A protein surface built from helices rich in leucine, isoleucine, lysine and glutamate poses a mixed chemical problem: a binder has to cover nonpolar side chains while accommodating the charges between them. Here that surface belonged to a talin 1-like rod-segment domain-containing protein from Alphaproteobacteria, and the binder was a 63-residue minibinder with two helices.

Target sequence, possibly a single domain of the protein: MSQLIKLEKRFEKALEKLELALSKNNLKEDAKNSKKKEAIVKGIHHNIDDLLVKIEYLEKAATNDANEIDKLVRKLKEIFELEDD

Starting binder sequence: SKEGVISILKIQLELLEIMIEIIDEILKNDNYSEGTRSRLRRRKSINKKQAQSVRDLIDELSN

The two are predicted to dock like this:
Amino acid sequence: MSQLIKLEKRFEKALEKLELALSKNNLKEDAKNSKKKEAIVKGIHHNIDDLLVKIEYLEKAATNDANEIDKLVRKLKEIFELEDD
Amino acid sequence: SKEGVISILKIQLELLEIMIEIIDEILKNDNYSEGTRSRLRRRKSINKKQAQSVRDLIDELSN
Repeated sequence: MSQLIKLEKRFEKALEKLELALSKNNLKEDAKNSKKKEAIVKGIHHNIDDLLVKIEYLEKAATNDANEIDKLVRKLKEIFELEDD
Repeated sequence: SKEGVISILKIQLELLEIMIEIIDEILKNDNYSEGTRSRLRRRKSINKKQAQSVRDLIDELSN
């Protein structure tokens, strides 16, 4: 249980770093997702089912940011990729 | 910038790796239904494939 709490906090911290990095590149302008993930961290529970719900929510937020990263990657590959595929 | 994209990709990789560890920790508990466990294993597999793709891309951009 304490290992899972540590992992959850590490995930939240990494997600905050990603949101900041995306904001620096003008890819993320909405701050309300950040408030939702802070509220989730507040409710630490012993019940595994509650942890699953929190983790699925956090994964969903990271997936949204991953879509913005995918746009960056496509643009970068277009610039640097040779036509020998 | 290229260095900025690499930095973002490294953070994305960190997120994927942490999620895999979380899923593995949850799966140590046998109290979940087979459907829930199967969904978690599928999510783990997706995260592992994405992590490998991100690693490959970081390597590509670093060369």

All structures and binding outcomes described here were computed, and none was measured. Mutations were always in the binder, and each variant was built on and compared with the current lead, initially the starting design.

I18D scored below the starting design. Binder I18 had rested against target R10 and F11, and the aspartate variant could not be placed reliably. Although a carboxylate can pair with arginine, losing nonpolar cover for the phenylalanine probably mattered more.

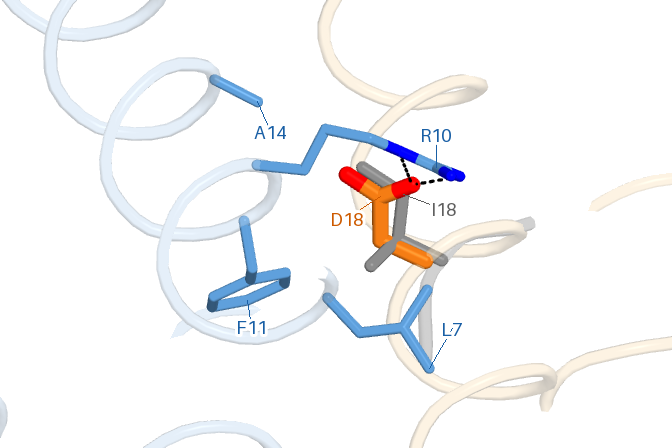
I18D beside target L7, R10, F11 and A14, with the old side chain in gray, the new one in orange and target residues in blue. In every panel, a dashed line is a polar contact in that particular model; only those that persist from model to model count as bonds in the text.

L15I with R39Y underperformed in silico. Binder L15 had nestled among target F11, A14, L15 and L18, while binder R39 had formed a salt bridge with target E56. No dependable binding geometry emerged, and either the altered branching or the lost charge could have been responsible.

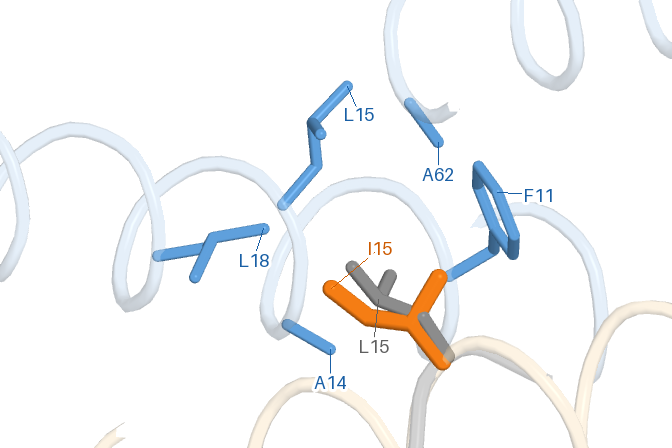
L15I, overlaid on the earlier pose, with target F11, A14, L15 and L18.

R43H was predicted to boost binding and became the current lead. The arginine's salt bridge to target E59 gave way to a histidine hydrogen bond, with packing against target I55 and E59. The compact ring may have suited this partly nonpolar spot, though nearby contacts also changed, binder M19 reaching target L58.

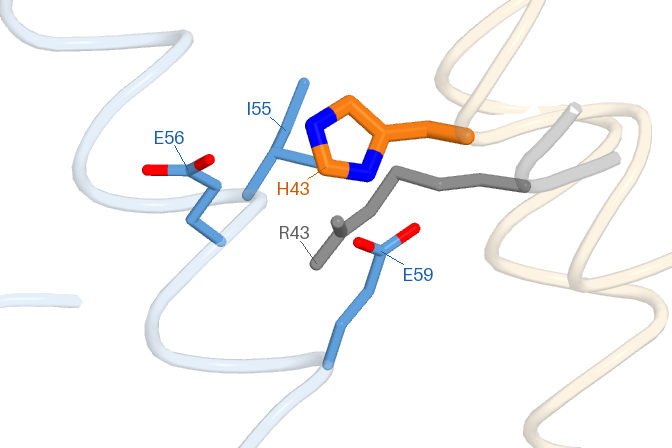
R43H with target I55, E56 and E59.

Together, V5S and I22V scored far below the current lead. Binder V5 had touched target L72 and L76, and binder I22 target L7 and E8. Both mutations reduced nonpolar surface, a plausible reason why the variant's placement became uncertain.

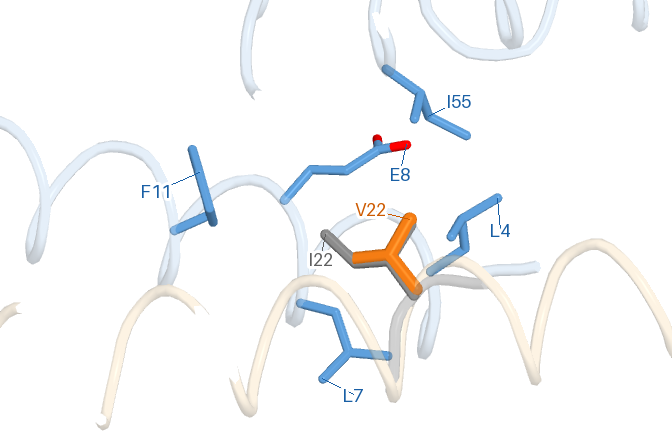
I22V, overlaid on the earlier pose, with target L4, L7, E8 and F11.

I8N with L57M was predicted to diminish binding sharply. Binder I8 had lain against target A21, L22 and I69, and binder L57 against target V73. The variant gave no trustworthy complex. A polar amide among those nonpolar neighbours was a likely liability, but its effect was not isolated.

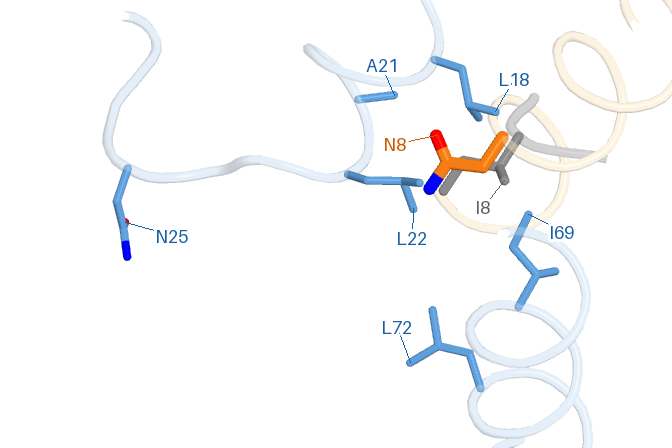
I8N with target L18, A21, L22 and I69.

I22M scored level with the current lead and was not kept. Methionine retained the contacts with target L7 and E8 and added L4, F11 and I55. Contacts lost elsewhere, including that of binder L9 with target I69, may have offset its wider reach.

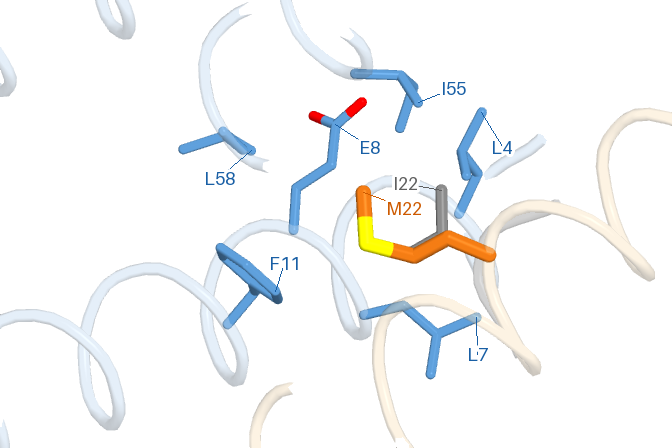
I22M with target L4, L7, E8, F11 and I55.

The combination of I22Y, E25D, Y32F and H43N underperformed heavily in silico. In the current lead, binder I22 and E25 had shared target L7, binder Y32 had met target I48, and binder H43 had hydrogen-bonded to target E59. Without a reliable structure, the loss could not be assigned to any one mutation.

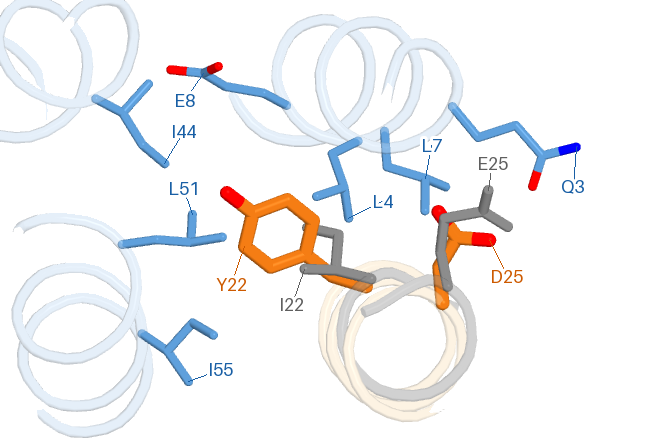
I22Y and E25D with target Q3, L4, L7 and E8.

L16H left predicted binding essentially unchanged and was not adopted. Neither leucine nor histidine made a persistent contact with the target, consistent with a position outside the interface in this pose.

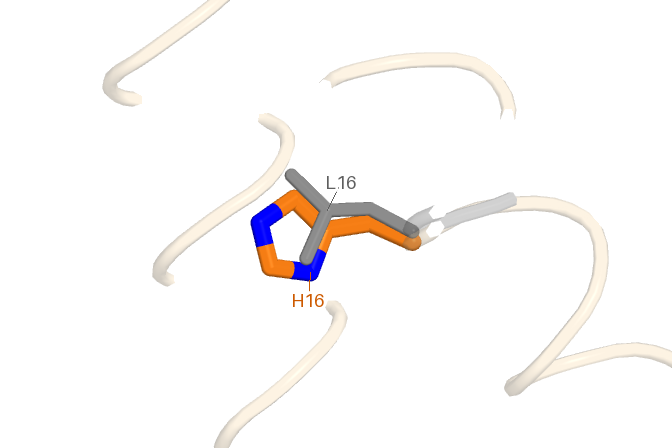
L16H, with no target residue near enough to be drawn.

A variant carrying V5D, L9H, E21W and E60G scored far below the current lead. Binder V5 and L9 had covered target L72, L76 and I69, while binder E21 and E60 had formed salt bridges with target R10 and K77, respectively. Making two nonpolar positions polar while removing both ion pairs probably explained the lack of a well-defined complex.

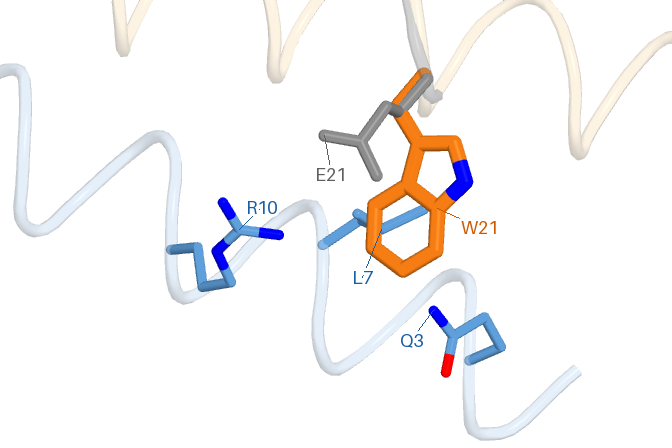
E21W, overlaid on the earlier pose, with target Q3, L7 and R10.

V5M, S7E, I18L and I22M together scored far above the current lead, and all four were carried forward. The binder shifted on its target. Binder position 5 left target L72 and L76 for K37, I40 and I44, and binder I8, L9 and Q12 all released target I69. Where serine had made no lasting contact, binder E7 touched target A21 and formed a salt bridge with target K24. Binder L18 still met target R10 and F11, while binder M22 lay against target L4, L7 and F11. The new ion pair and longer nonpolar side chains may have favored this arrangement jointly. I22M alone had been neutral, and no single mutation could be credited.

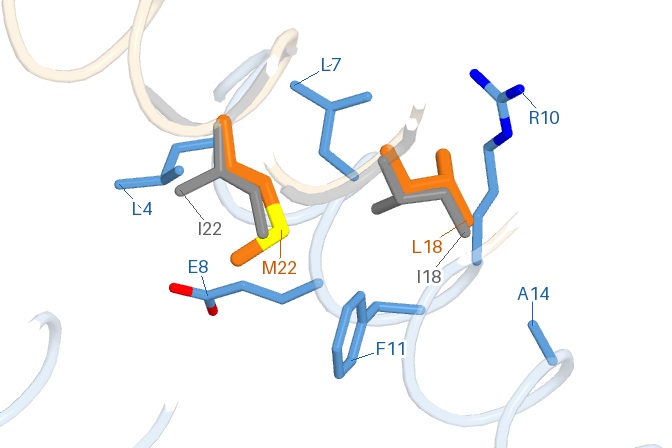
I22M and I18L, with the old binder overlaid on the new pose, beside target L4, L7, R10 and F11.

R39S performed on a par with the current lead in silico and was set aside. Serine, like arginine, touched and hydrogen-bonded to target Y57, suggesting that this pose did not need a long cationic side chain there.

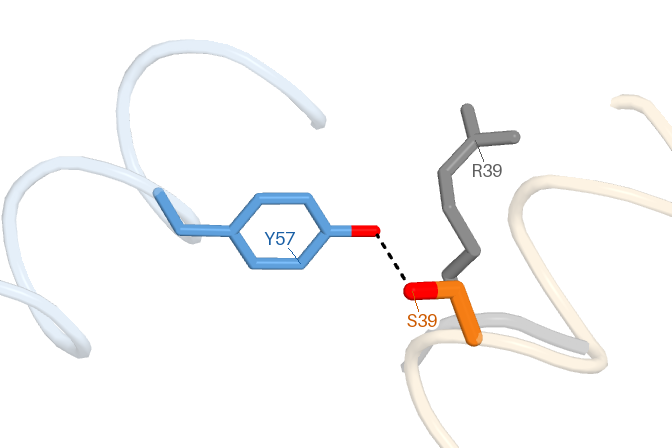
R39S with target Y57.

Combining I8D, E21F, N31Y and T36H was predicted to diminish binding greatly. Binder I8 had been surrounded by target A21, L22, L27 and I44, while binder E21, N31 and T36 had met target L7, I69 and D65, respectively. The variant had no reliable placement. Burying a charge at position 8 was a plausible cause, although the other mutations may have contributed.

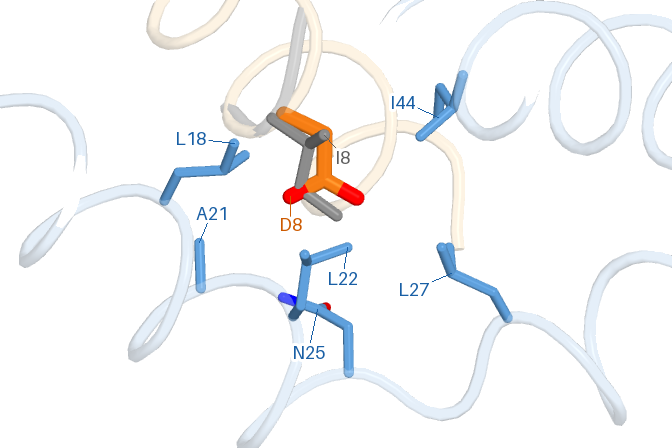
I8D, overlaid on the earlier pose, with target A21, L22, L27 and I44.

Q50A scored far below the current lead. The glutamine had hydrogen-bonded to target N47 and K54, which an alanine side chain cannot do, and the binding geometry became uncertain. Because this mutation stood alone, it pointed to those polar contacts as an important support for the shifted pose.

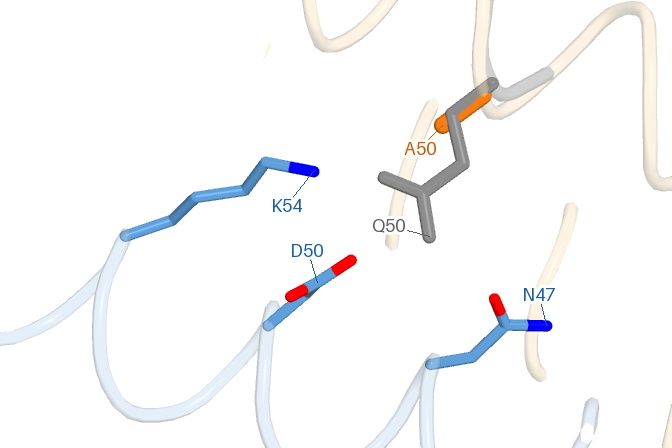
Q50A, overlaid on the earlier pose, with target N47, D50 and K54.

L16H with T36M underperformed by a wide margin in silico. Binder L16 had only grazed target K54, and histidine found no stable partner. Binder position 36 exchanged a hydrogen bond with target D65 for packing against target L52. Elsewhere, binder Q12 lost its hydrogen bond to target N47 and binder M5 left target I44, suggesting a disturbance beyond the mutated sites.

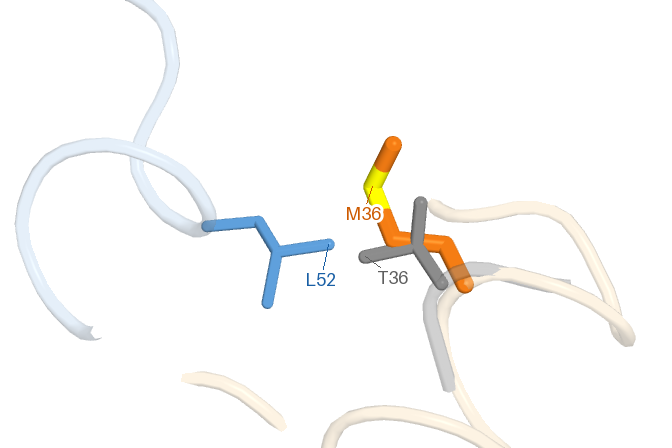
T36M, with the old binder overlaid on the new pose, beside target L52.

H43G made no appreciable difference to predicted binding, so the histidine stayed. Its contact with target Y57 disappeared, while others formed, including a salt bridge between binder E60 and target K36. A side chain that had helped in the original pose thus appeared dispensable after the shift.

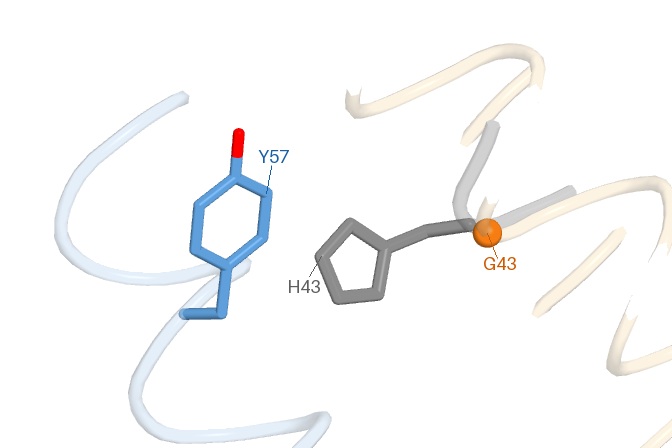
H43G with target Y57.

T36M with L57M outperformed the current lead in silico and replaced it. Binder M36 gave up the hydrogen bond to target D65 and only brushed target Y57 and A61. Binder M57, however, settled against target I40 and G43, where leucine had scarcely reached I40. Fuller packing there was a reasonable explanation, since glycine leaves room on a helix surface, but L57M was never tested alone. Both mutations had earlier appeared, with other partners, in variants that scored very poorly.

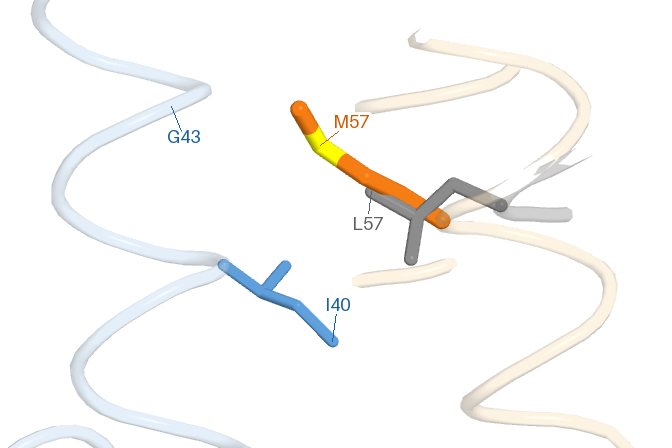
L57M with target I40 and G43.

M36A with N47P was predicted to diminish binding severely. Binder M36 had made only glancing contacts, binder N47 had leaned on target K54, and the variant yielded no credible complex. Proline lacks a backbone amide hydrogen and may have disrupted the binder's second helix.

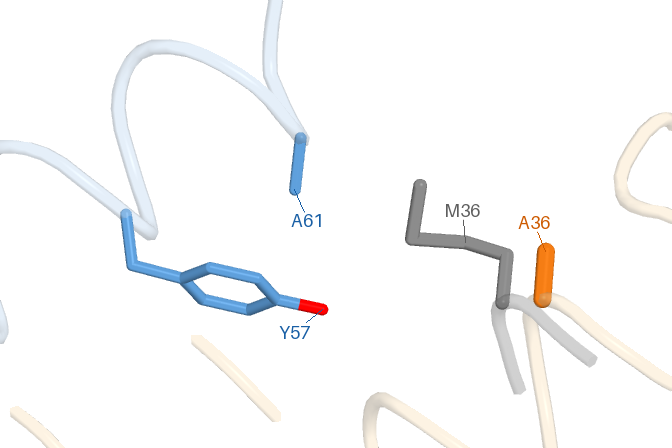
M36A, overlaid on the earlier pose, with target Y57 and A61.

The set of M5F, I11L, L18V and Q50H scored far below the current lead. The pose moved again, with binder position 5 leaving target D30 and K37 for I69, L72, V73 and L76. Binder L11 retained target K17 and L18, and binder V18 added target L7 to R10 and F11. However, binder position 50 lost its hydrogen bonds to target D50 and K54, and binder E7 its salt bridge to target K24. The new nonpolar contacts apparently did not compensate.

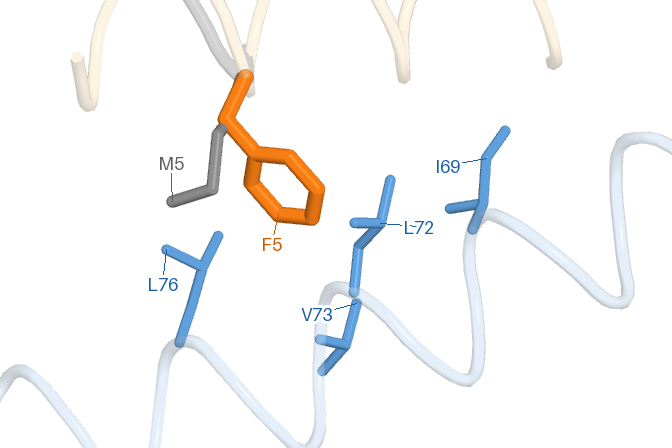
M5F, with the old binder overlaid on the new pose, beside target I69, L72, V73 and L76.

The best design overall carried V5M, S7E, I18L, I22M, T36M, R43H and L57M. It scored far above the starting design, and its interface was predicted with confidence.

Final binder sequence: SKEGMIEILKIQLELLELMIEMIDEILKNDNYSEGMRSRLRRHKSINKKQAQSVRDMIDELSN

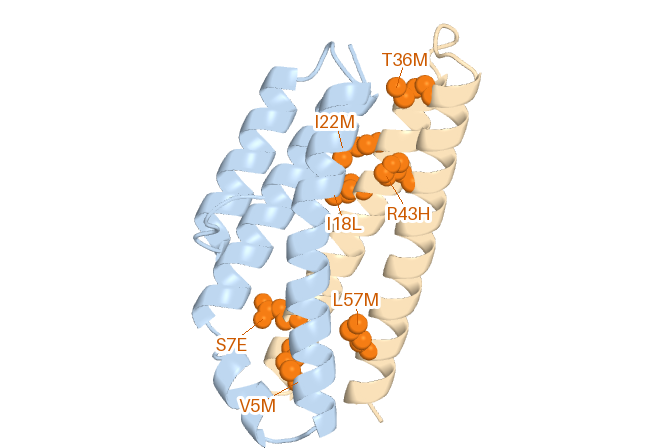
The whole final complex, with the target in pale blue, the binder in pale orange and side chains that differ from the start as orange spheres.

Overall, the predictions favored a nonpolar stripe along the binder's first helix. Binder L15, L18, M19 and M22 converged on target F11, binder I11 covered target K17 and L18, and binder I8 fitted among target A21, L22, L27 and I44. Flexible methionines at binder positions 5 and 57 extended the interface to target K37 and I40, although their individual contributions remained unresolved. Around this core, the favored side chains had matching polar partners: binder E7 and E14 paired with target K24 and K17, binder Q12 hydrogen-bonded to target N47, and binder Q50 to target D50 and K54. Binder positions 39 and 43 each tolerated a much smaller residue in this pose.

The clearest changes to avoid, each tested alone, were aspartate at binder position 18 and removal of the amide at position 50. Less directly, combined mutations argued against polar or charged residues at binder positions 5 and 8, and against proline within the second helix.